One helical arginine stands out on this target, a DUF982 domain-containing protein from the Rhizobium/Agrobacterium group: the starting antibody Fv meets it with both aromatic rings and hydrogen bonds. All structures and binding outcomes here are computed predictions, not measurements.

Target: MKKRVMSDPNWPEPVIITVGRRSPEIIRTPAEALIYLTNKWPGARNERYRTATEFCSAALRRQVDAASARETFLSAALEAGMLQ

Starting Fv: VH: QVQLVESGGGVVRPGRSLRLSCAASGFTFSDSSMNWVRQAPGKGLEWVAYISFDSRLKYYRDSVKGRFTISRDDSKNTLYLQMNSLRTEDTAVYYCARDHWTSNRRTGDRYYMDVWGLGTTVTVSS VL: DIVMTQSPLSLSVTPGEPASISCRSSQSLLFINGNNYLDWYLQKPGHSPQLLIYLASNRFSGVPDRFSGSGSGTEYTLKISRVEAEDVGVYYCMQSVLPPDTFGQGTKLEIK

In silico complex, binder last:
Amino acid sequence: MKKRVMSDPNWPEPVIITVGRRSPEIIRTPAEALIYLTNKWPGARNERYRTATEFCSAALRRQVDAASARETFLSAALEAGMLQ
Amino acid sequence: QVQLVESGGGVVRPGRSLRLSCAASGFTFSDSSMNWVRQAPGKGLEWVAYISFDSRLKYYRDSVKGRFTISRDDSKNTLYLQMNSLRTEDTAVYYCARDHWTSNRRTGDRYYMDVWGLGTTVTVSS
Amino acid sequence: DIVMTQSPLSLSVTPGEPASISCRSSQSLLFINGNNYLDWYLQKPGHSPQLLIYLASNRFSGVPDRFSGSGSGTEYTLKISRVEAEDVGVYYCMQSVLPPDTFGQGTKLEIK
Repeated sequence: MKKRVMSDPNWPEPVIITVGRRSPEIIRTPAEALIYLTNKWPGARNERYRTATEFCSAALRRQVDAASARETFLSAALEAGMLQ
Repeated sequence: QVQLVESGGGVVRPGRSLRLSCAASGFTFSDSSMNWVRQAPGKGLEWVAYISFDSRLKYYRDSVKGRFTISRDDSKNTLYLQMNSLRTEDTAVYYCARDHWTSNRRTGDRYYMDVWGLGTTVTVSS
Repeated sequence: DIVMTQSPLSLSVTPGEPASISCRSSQSLLFINGNNYLDWYLQKPGHSPQLLIYLASNRFSGVPDRFSGSGSGTEYTLKISRVEAEDVGVYYCMQSVLPPDTFGQGTKLEIK
């Protein structure tokens, strides 16, 4: 009997998003990142954005590790100028 | 016009290999994730494998894992399915299908198989 | 794997009458982004499958408005408000929320 097909482990280090003059947002997990990418992403939805959504989704499904998802989210955020 | 054309099917004995090709045209192939879906004679549809647009994610149904390999060559606009250690239960028409992706703030991420090839037939029999 | 169960498996309909096909999943198809990853396909006799409905309720381009999809979570329905002769074929639901992607068994629609 399957118990769970999804998991949302904390990243060892959060990603801190800064956009303009808004308060920084702290993203700690693949699920939080996916919600941010879906609902709050101010940048272009380009190849790095797509990879970040795919890896964060895959991490929730235990198909990739959470660290790999973090790296793809970080790459998209860096490209979009959202890191301090 | 968007088009997918499969080839490489044939009749083989169990234990042999085949490589299927899917030639894509009419769209930017490197932007699309791709699927293989099969249908045994008189039976329903069965998903086989997936490859992401950048080839970084690959998924397989359990019954083909370790025997089949999905791949792509974006310079040739071609999707592949390498099928090793074929079994009689692999007998089917094999379709390739484009996994269309769109995203915007209103709808979020949407993906679905919007374009299908005509299929290529694989028969594995003694 | 997520098991998809269609009901009925066969349907015989008088032209002009409605038809309804249900699809049940062994797990929720609702993803964290608010989308239900349930699609409907039609395979007409002798043809490749074609997309009808994506994300439970969105009609694909060119699909007549007599087709509608509804549902969420584990229960989904495809409705045809008035069946026409060209609607004959096998209807499949499919989930894409969790690999491996899985289809229902199919529902064969025939005209009486």

Binder residues are marked HC (heavy chain) or LC (light chain) and numbered sequentially along each chain; unmarked residues are the target's. The arginine is Arg50, which lies against HC Phe53 and HC Trp101. Each step edits the best design so far, called the reference.

## Step 1: LC D101N

With LC D101N, binding probably improves, and the edit is kept. Neither residue makes a lasting target contact from this CDR-L3 position. The pose shifts, so removing the charge may act indirectly.

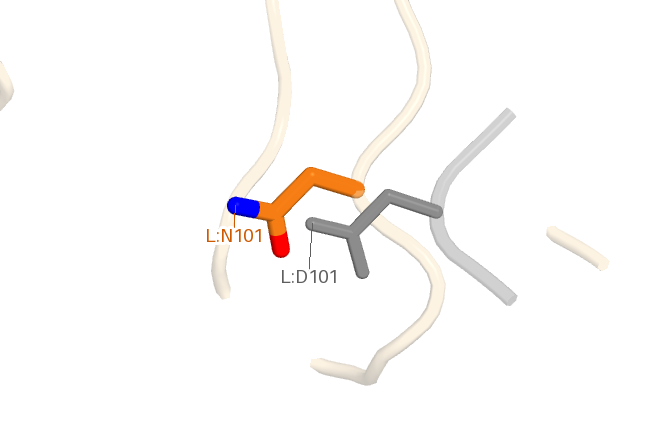
LC D101N, with no target residue near enough to draw; close-ups show old side chains in gray, new ones in orange and target residues in blue. Here and below, any dashes link polar atoms that lie close in one sampled model; only those that persist from model to model count as bonds in the text.

## Step 2: LC L98E

Modelled with the target, LC L98E seems a stronger binder and becomes the reference. The leucine rests against Arg61, whereas the glutamate only grazes it, without a salt bridge. A new hydrogen bond from HC Tyr59 to Arg61 may contribute.

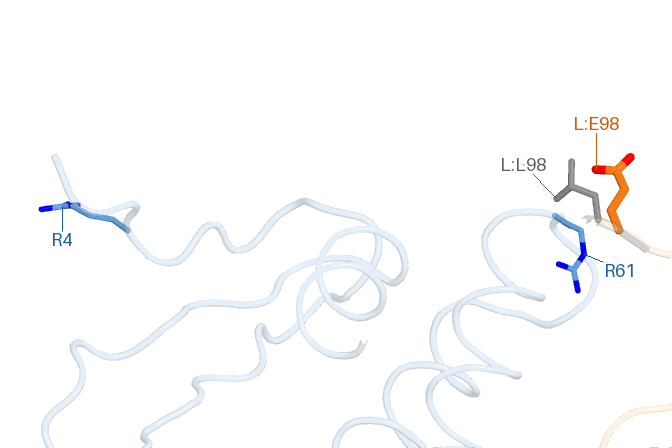
LC L98E with Arg4 and Arg61.

## Step 3: HC D109N

After HC D109N, predicted affinity stays about level, so the reference stands. In CDR-H3, the aspartate brushes Arg45, Tyr49 and Thr53, and the similarly sized asparagine still brushes Tyr49 and Thr53. The charge appears dispensable in this setting.

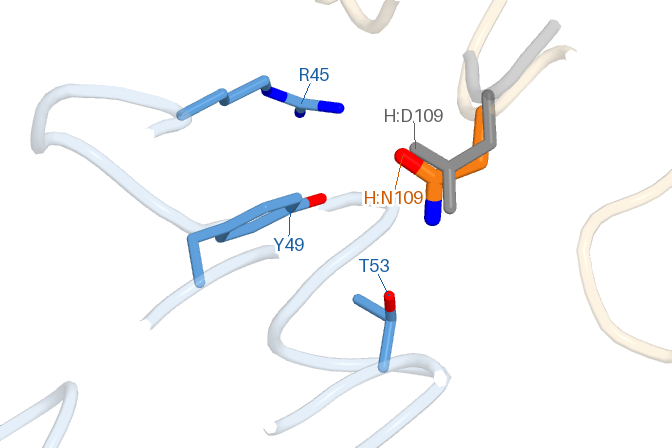
HC D109N with Arg45, Tyr49 and Thr53.

## Step 4: HC D99N

By the model's reckoning, HC D99N binds more strongly than the reference, and it carries forward. Both side chains only skim Arg50 from CDR-H3, so the benefit may arise elsewhere. HC Asp109 gains a hydrogen bond to Tyr49, and LC Phe31 and LC Ile32 settle against Ser57 and Ala31 respectively, although hydrogen bonds to Thr51 and Arg61 are lost.

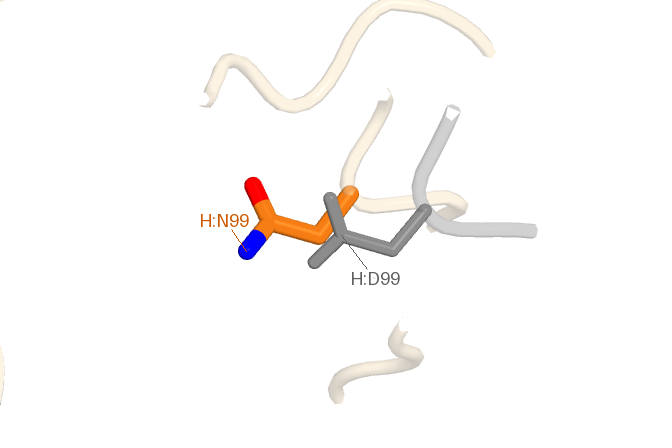
HC D99N, with no target residue close enough to show.

## Step 5: HC W101D

HC W101D brings a steep decline in predicted binding and is dropped. The CDR-H3 tryptophan lies against Tyr49 and Arg50, offering a broad surface that aspartate cannot supply. The variant has no reliable pose, so its contacts cannot be read.

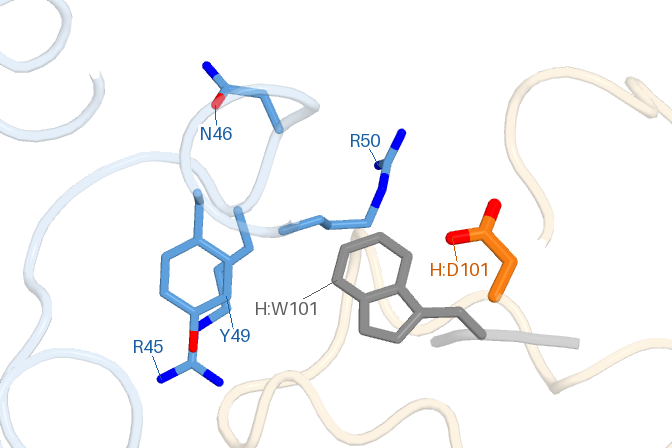
HC W101D with Arg45, Asn46, Tyr49 and Arg50.

## Step 6: HC R56L

HC R56L roughly matches the reference in the prediction and is not adopted. Both side chains lean on Phe55 from CDR-H2, suggesting that this contact uses the arginine's hydrocarbon stem more than its charge.

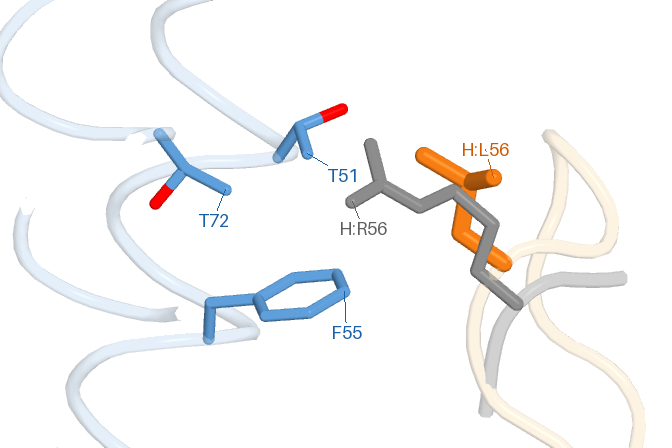
HC R56L with Thr51, Phe55 and Thr72.

## Step 7: HC W101V

For HC W101V, computed binding deteriorates sharply, so tryptophan stays. Valine holds no stable contact with Tyr49 or Arg50, the pose moves, and HC Ser103 and HC Asn104 lose their hydrogen bonds to Arg45. With aspartate also faring badly, the large ring seems to be what anchors this loop.

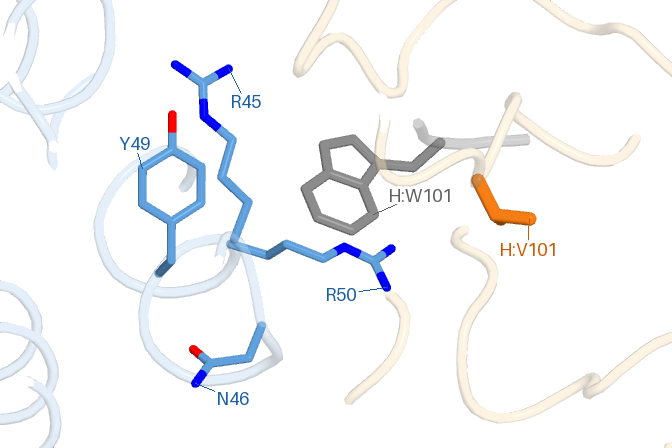
HC W101V with Arg45, Asn46, Tyr49 and Arg50.

## Step 8: LC E98T

In the modelled complex, LC E98T seems no different as a binder, and the reference holds. Glutamate, which by now packs against Arg61, gives way to a threonine that hardly reaches it. An acid is apparently unnecessary here.

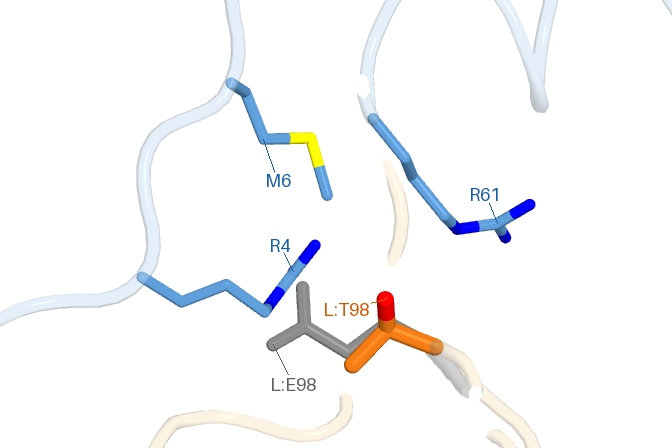
LC E98T with Arg4, Met6 and Arg61.

## Step 9: LC N33D and LC E98Q

With LC N33D and LC E98Q together, affinity is expected to increase, and both enter the reference. The glutamine stays against Arg61, while the CDR-L1 aspartate gives up the asparagine's contact with Thr38. HC Leu57 also gains packing against Ala58. Neither edit is tested alone, so neither can take the credit.

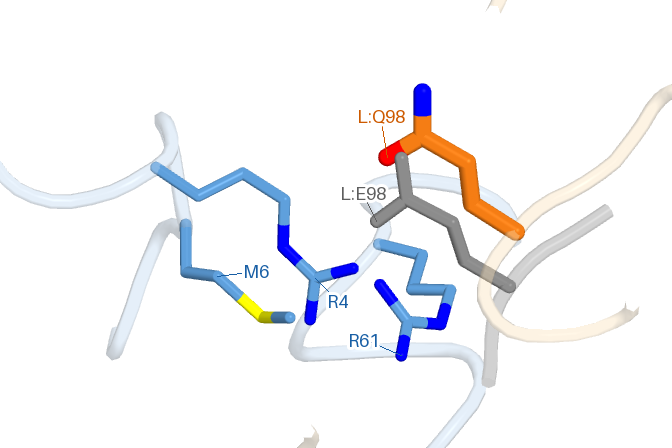
LC E98Q with Arg4, Met6 and Arg61.

## Step 10: LC S28Y

The model rates LC S28Y about as good a binder as the reference, and it is left out. Tyrosine reaches from CDR-L1 to Lys2, where serine has no lasting contact. Extra contact near the target's N-terminus seems to add little.

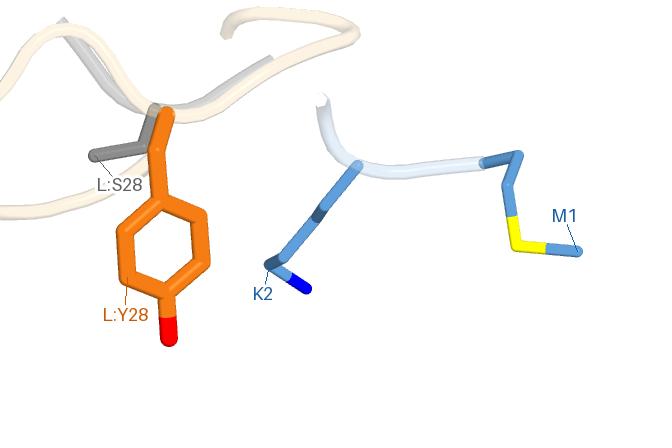
LC S28Y with Met1 and Lys2.

## Step 11: LC F31Y and LC V97A

Pairing LC F31Y with LC V97A lowers predicted binding, so neither is kept. LC Phe31 nestles among Met6, Leu34, Ser57, Leu60 and Arg61. Tyrosine keeps Leu34 and Arg61 and hydrogen-bonds to Ser57, but loses Met6 and Leu60. Alanine preserves the valine's backbone hydrogen bond to Arg61. A hydroxyl may suit this largely greasy patch poorly, though the edits are not separated.

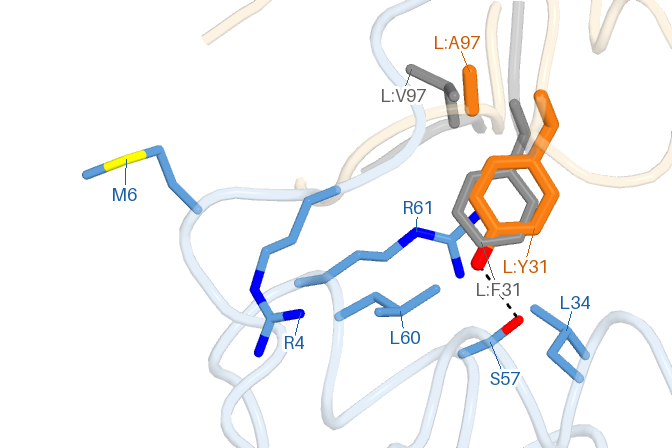
LC F31Y and LC V97A with Arg4, Met6, Leu34, Ser57, Leu60 and Arg61.

## Step 12: LC F31D and LC V97E

LC F31D with LC V97E is predicted to underperform the reference and is set aside. Both acids form salt bridges with Arg61, and the backbone hydrogen bond survives, but the phenylalanine's packing disappears. Charge pairing plausibly fails to repay that loss, although either edit could be responsible.

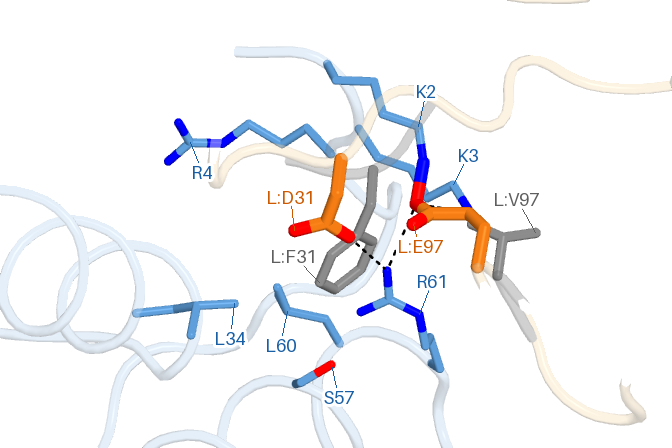
LC F31D and LC V97E with nearby residues including Leu34, Ser57, Leu60 and Arg61.

## Step 13: HC D109F

For HC D109F, modelled binding worsens greatly, and the edit is rejected. The aspartate packs against Tyr49 and hydrogen-bonds to it; phenylalanine instead lies against Leu34, Thr38 and Thr53. HC Trp101 loses Tyr49, and the hydrogen bonds from HC Ser33 to Arg50 and HC Ser103 to Arg45 break. The added bulk probably unseats CDR-H3.

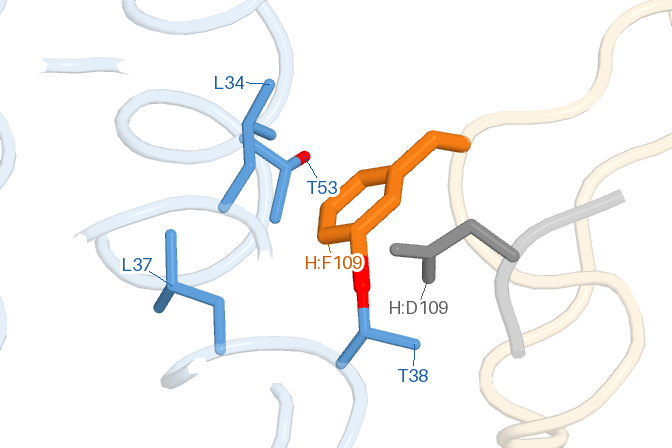
HC D109F with Leu34, Leu37, Thr38 and Thr53, the old binder overlaid on the new pose.

## Step 14: HC D109E

Modelled in complex, HC D109E looks a far weaker binder, so aspartate remains. Glutamate loses Tyr49 and brings its charge near Glu54, while HC Ser33, HC Trp101 and HC Ser103 suffer the same losses as with phenylalanine. Since asparagine is tolerated on an earlier reference, size seems to matter more than keeping the charge.

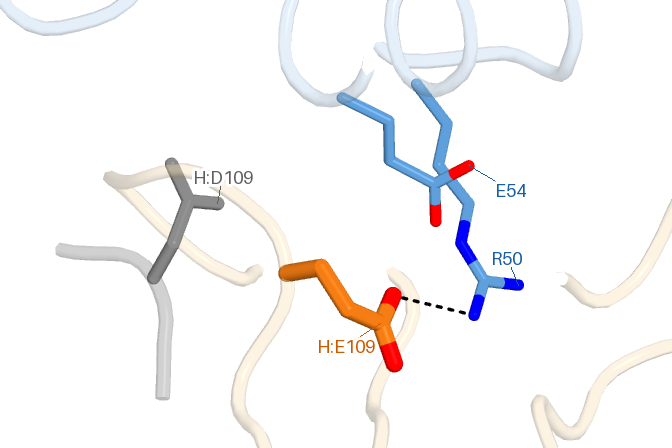
HC D109E with Arg50 and Glu54, the old binder overlaid on the new pose.

## Step 15: LC L30G

With LC L30G, affinity is expected to stay put, and the reference is unchanged. Neither leucine nor glycine steadily engages the target from this CDR-L1 position.

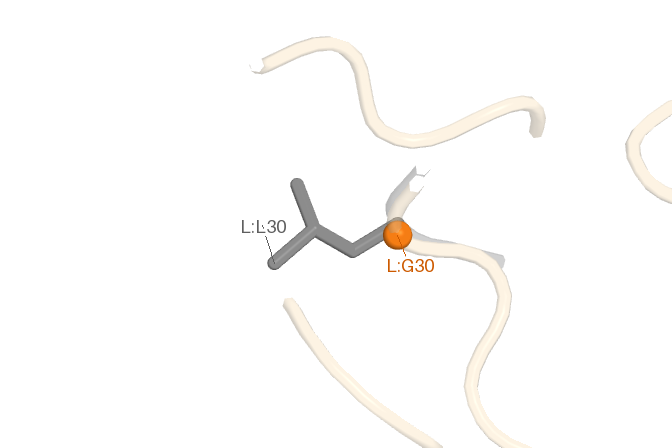
LC L30G, with no target residue within drawing range.

## The resulting design

The overall best comes from step 9 and is predicted to bind far better than the start, with a confidently modelled interface. It carries HC D99N, LC N33D, LC L98Q and LC D101N.

Final Fv: VH: QVQLVESGGGVVRPGRSLRLSCAASGFTFSDSSMNWVRQAPGKGLEWVAYISFDSRLKYYRDSVKGRFTISRDDSKNTLYLQMNSLRTEDTAVYYCARNHWTSNRRTGDRYYMDVWGLGTTVTVSS VL: DIVMTQSPLSLSVTPGEPASISCRSSQSLLFIDGNNYLDWYLQKPGHSPQLLIYLASNRFSGVPDRFSGSGSGTEYTLKISRVEAEDVGVYYCMQSVQPPNTFGQGTKLEIK

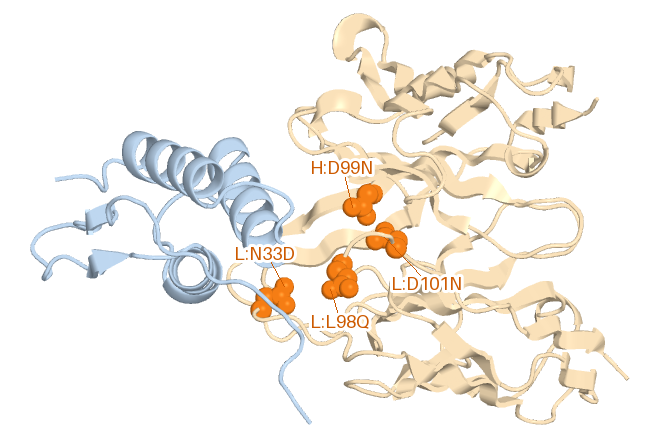
The final complex, with the target pale blue, the binder pale orange and side chains that differ from the start as orange spheres.

The predictions favor neutral amides over acids at HC 99 and LC 101, though direct contacts do not explain why. LC 98, beside Arg61, accepts several polar side chains, and HC 56 can cover Phe55 with arginine or leucine.

At the core, they favor tryptophan at HC 101 against Tyr49 and Arg50, a short polar residue at HC 109, and intact hydrogen bonds from HC Ser33 to Arg50 and HC Ser103 to Arg45. Phenylalanine at LC 31 appears to suit the Met6, Leu34 and Leu60 patch, on the evidence of paired edits only. They argue against shrinking HC Trp101, enlarging HC Asp109, or trading aromatic packing for salt bridges simply because the target offers arginines.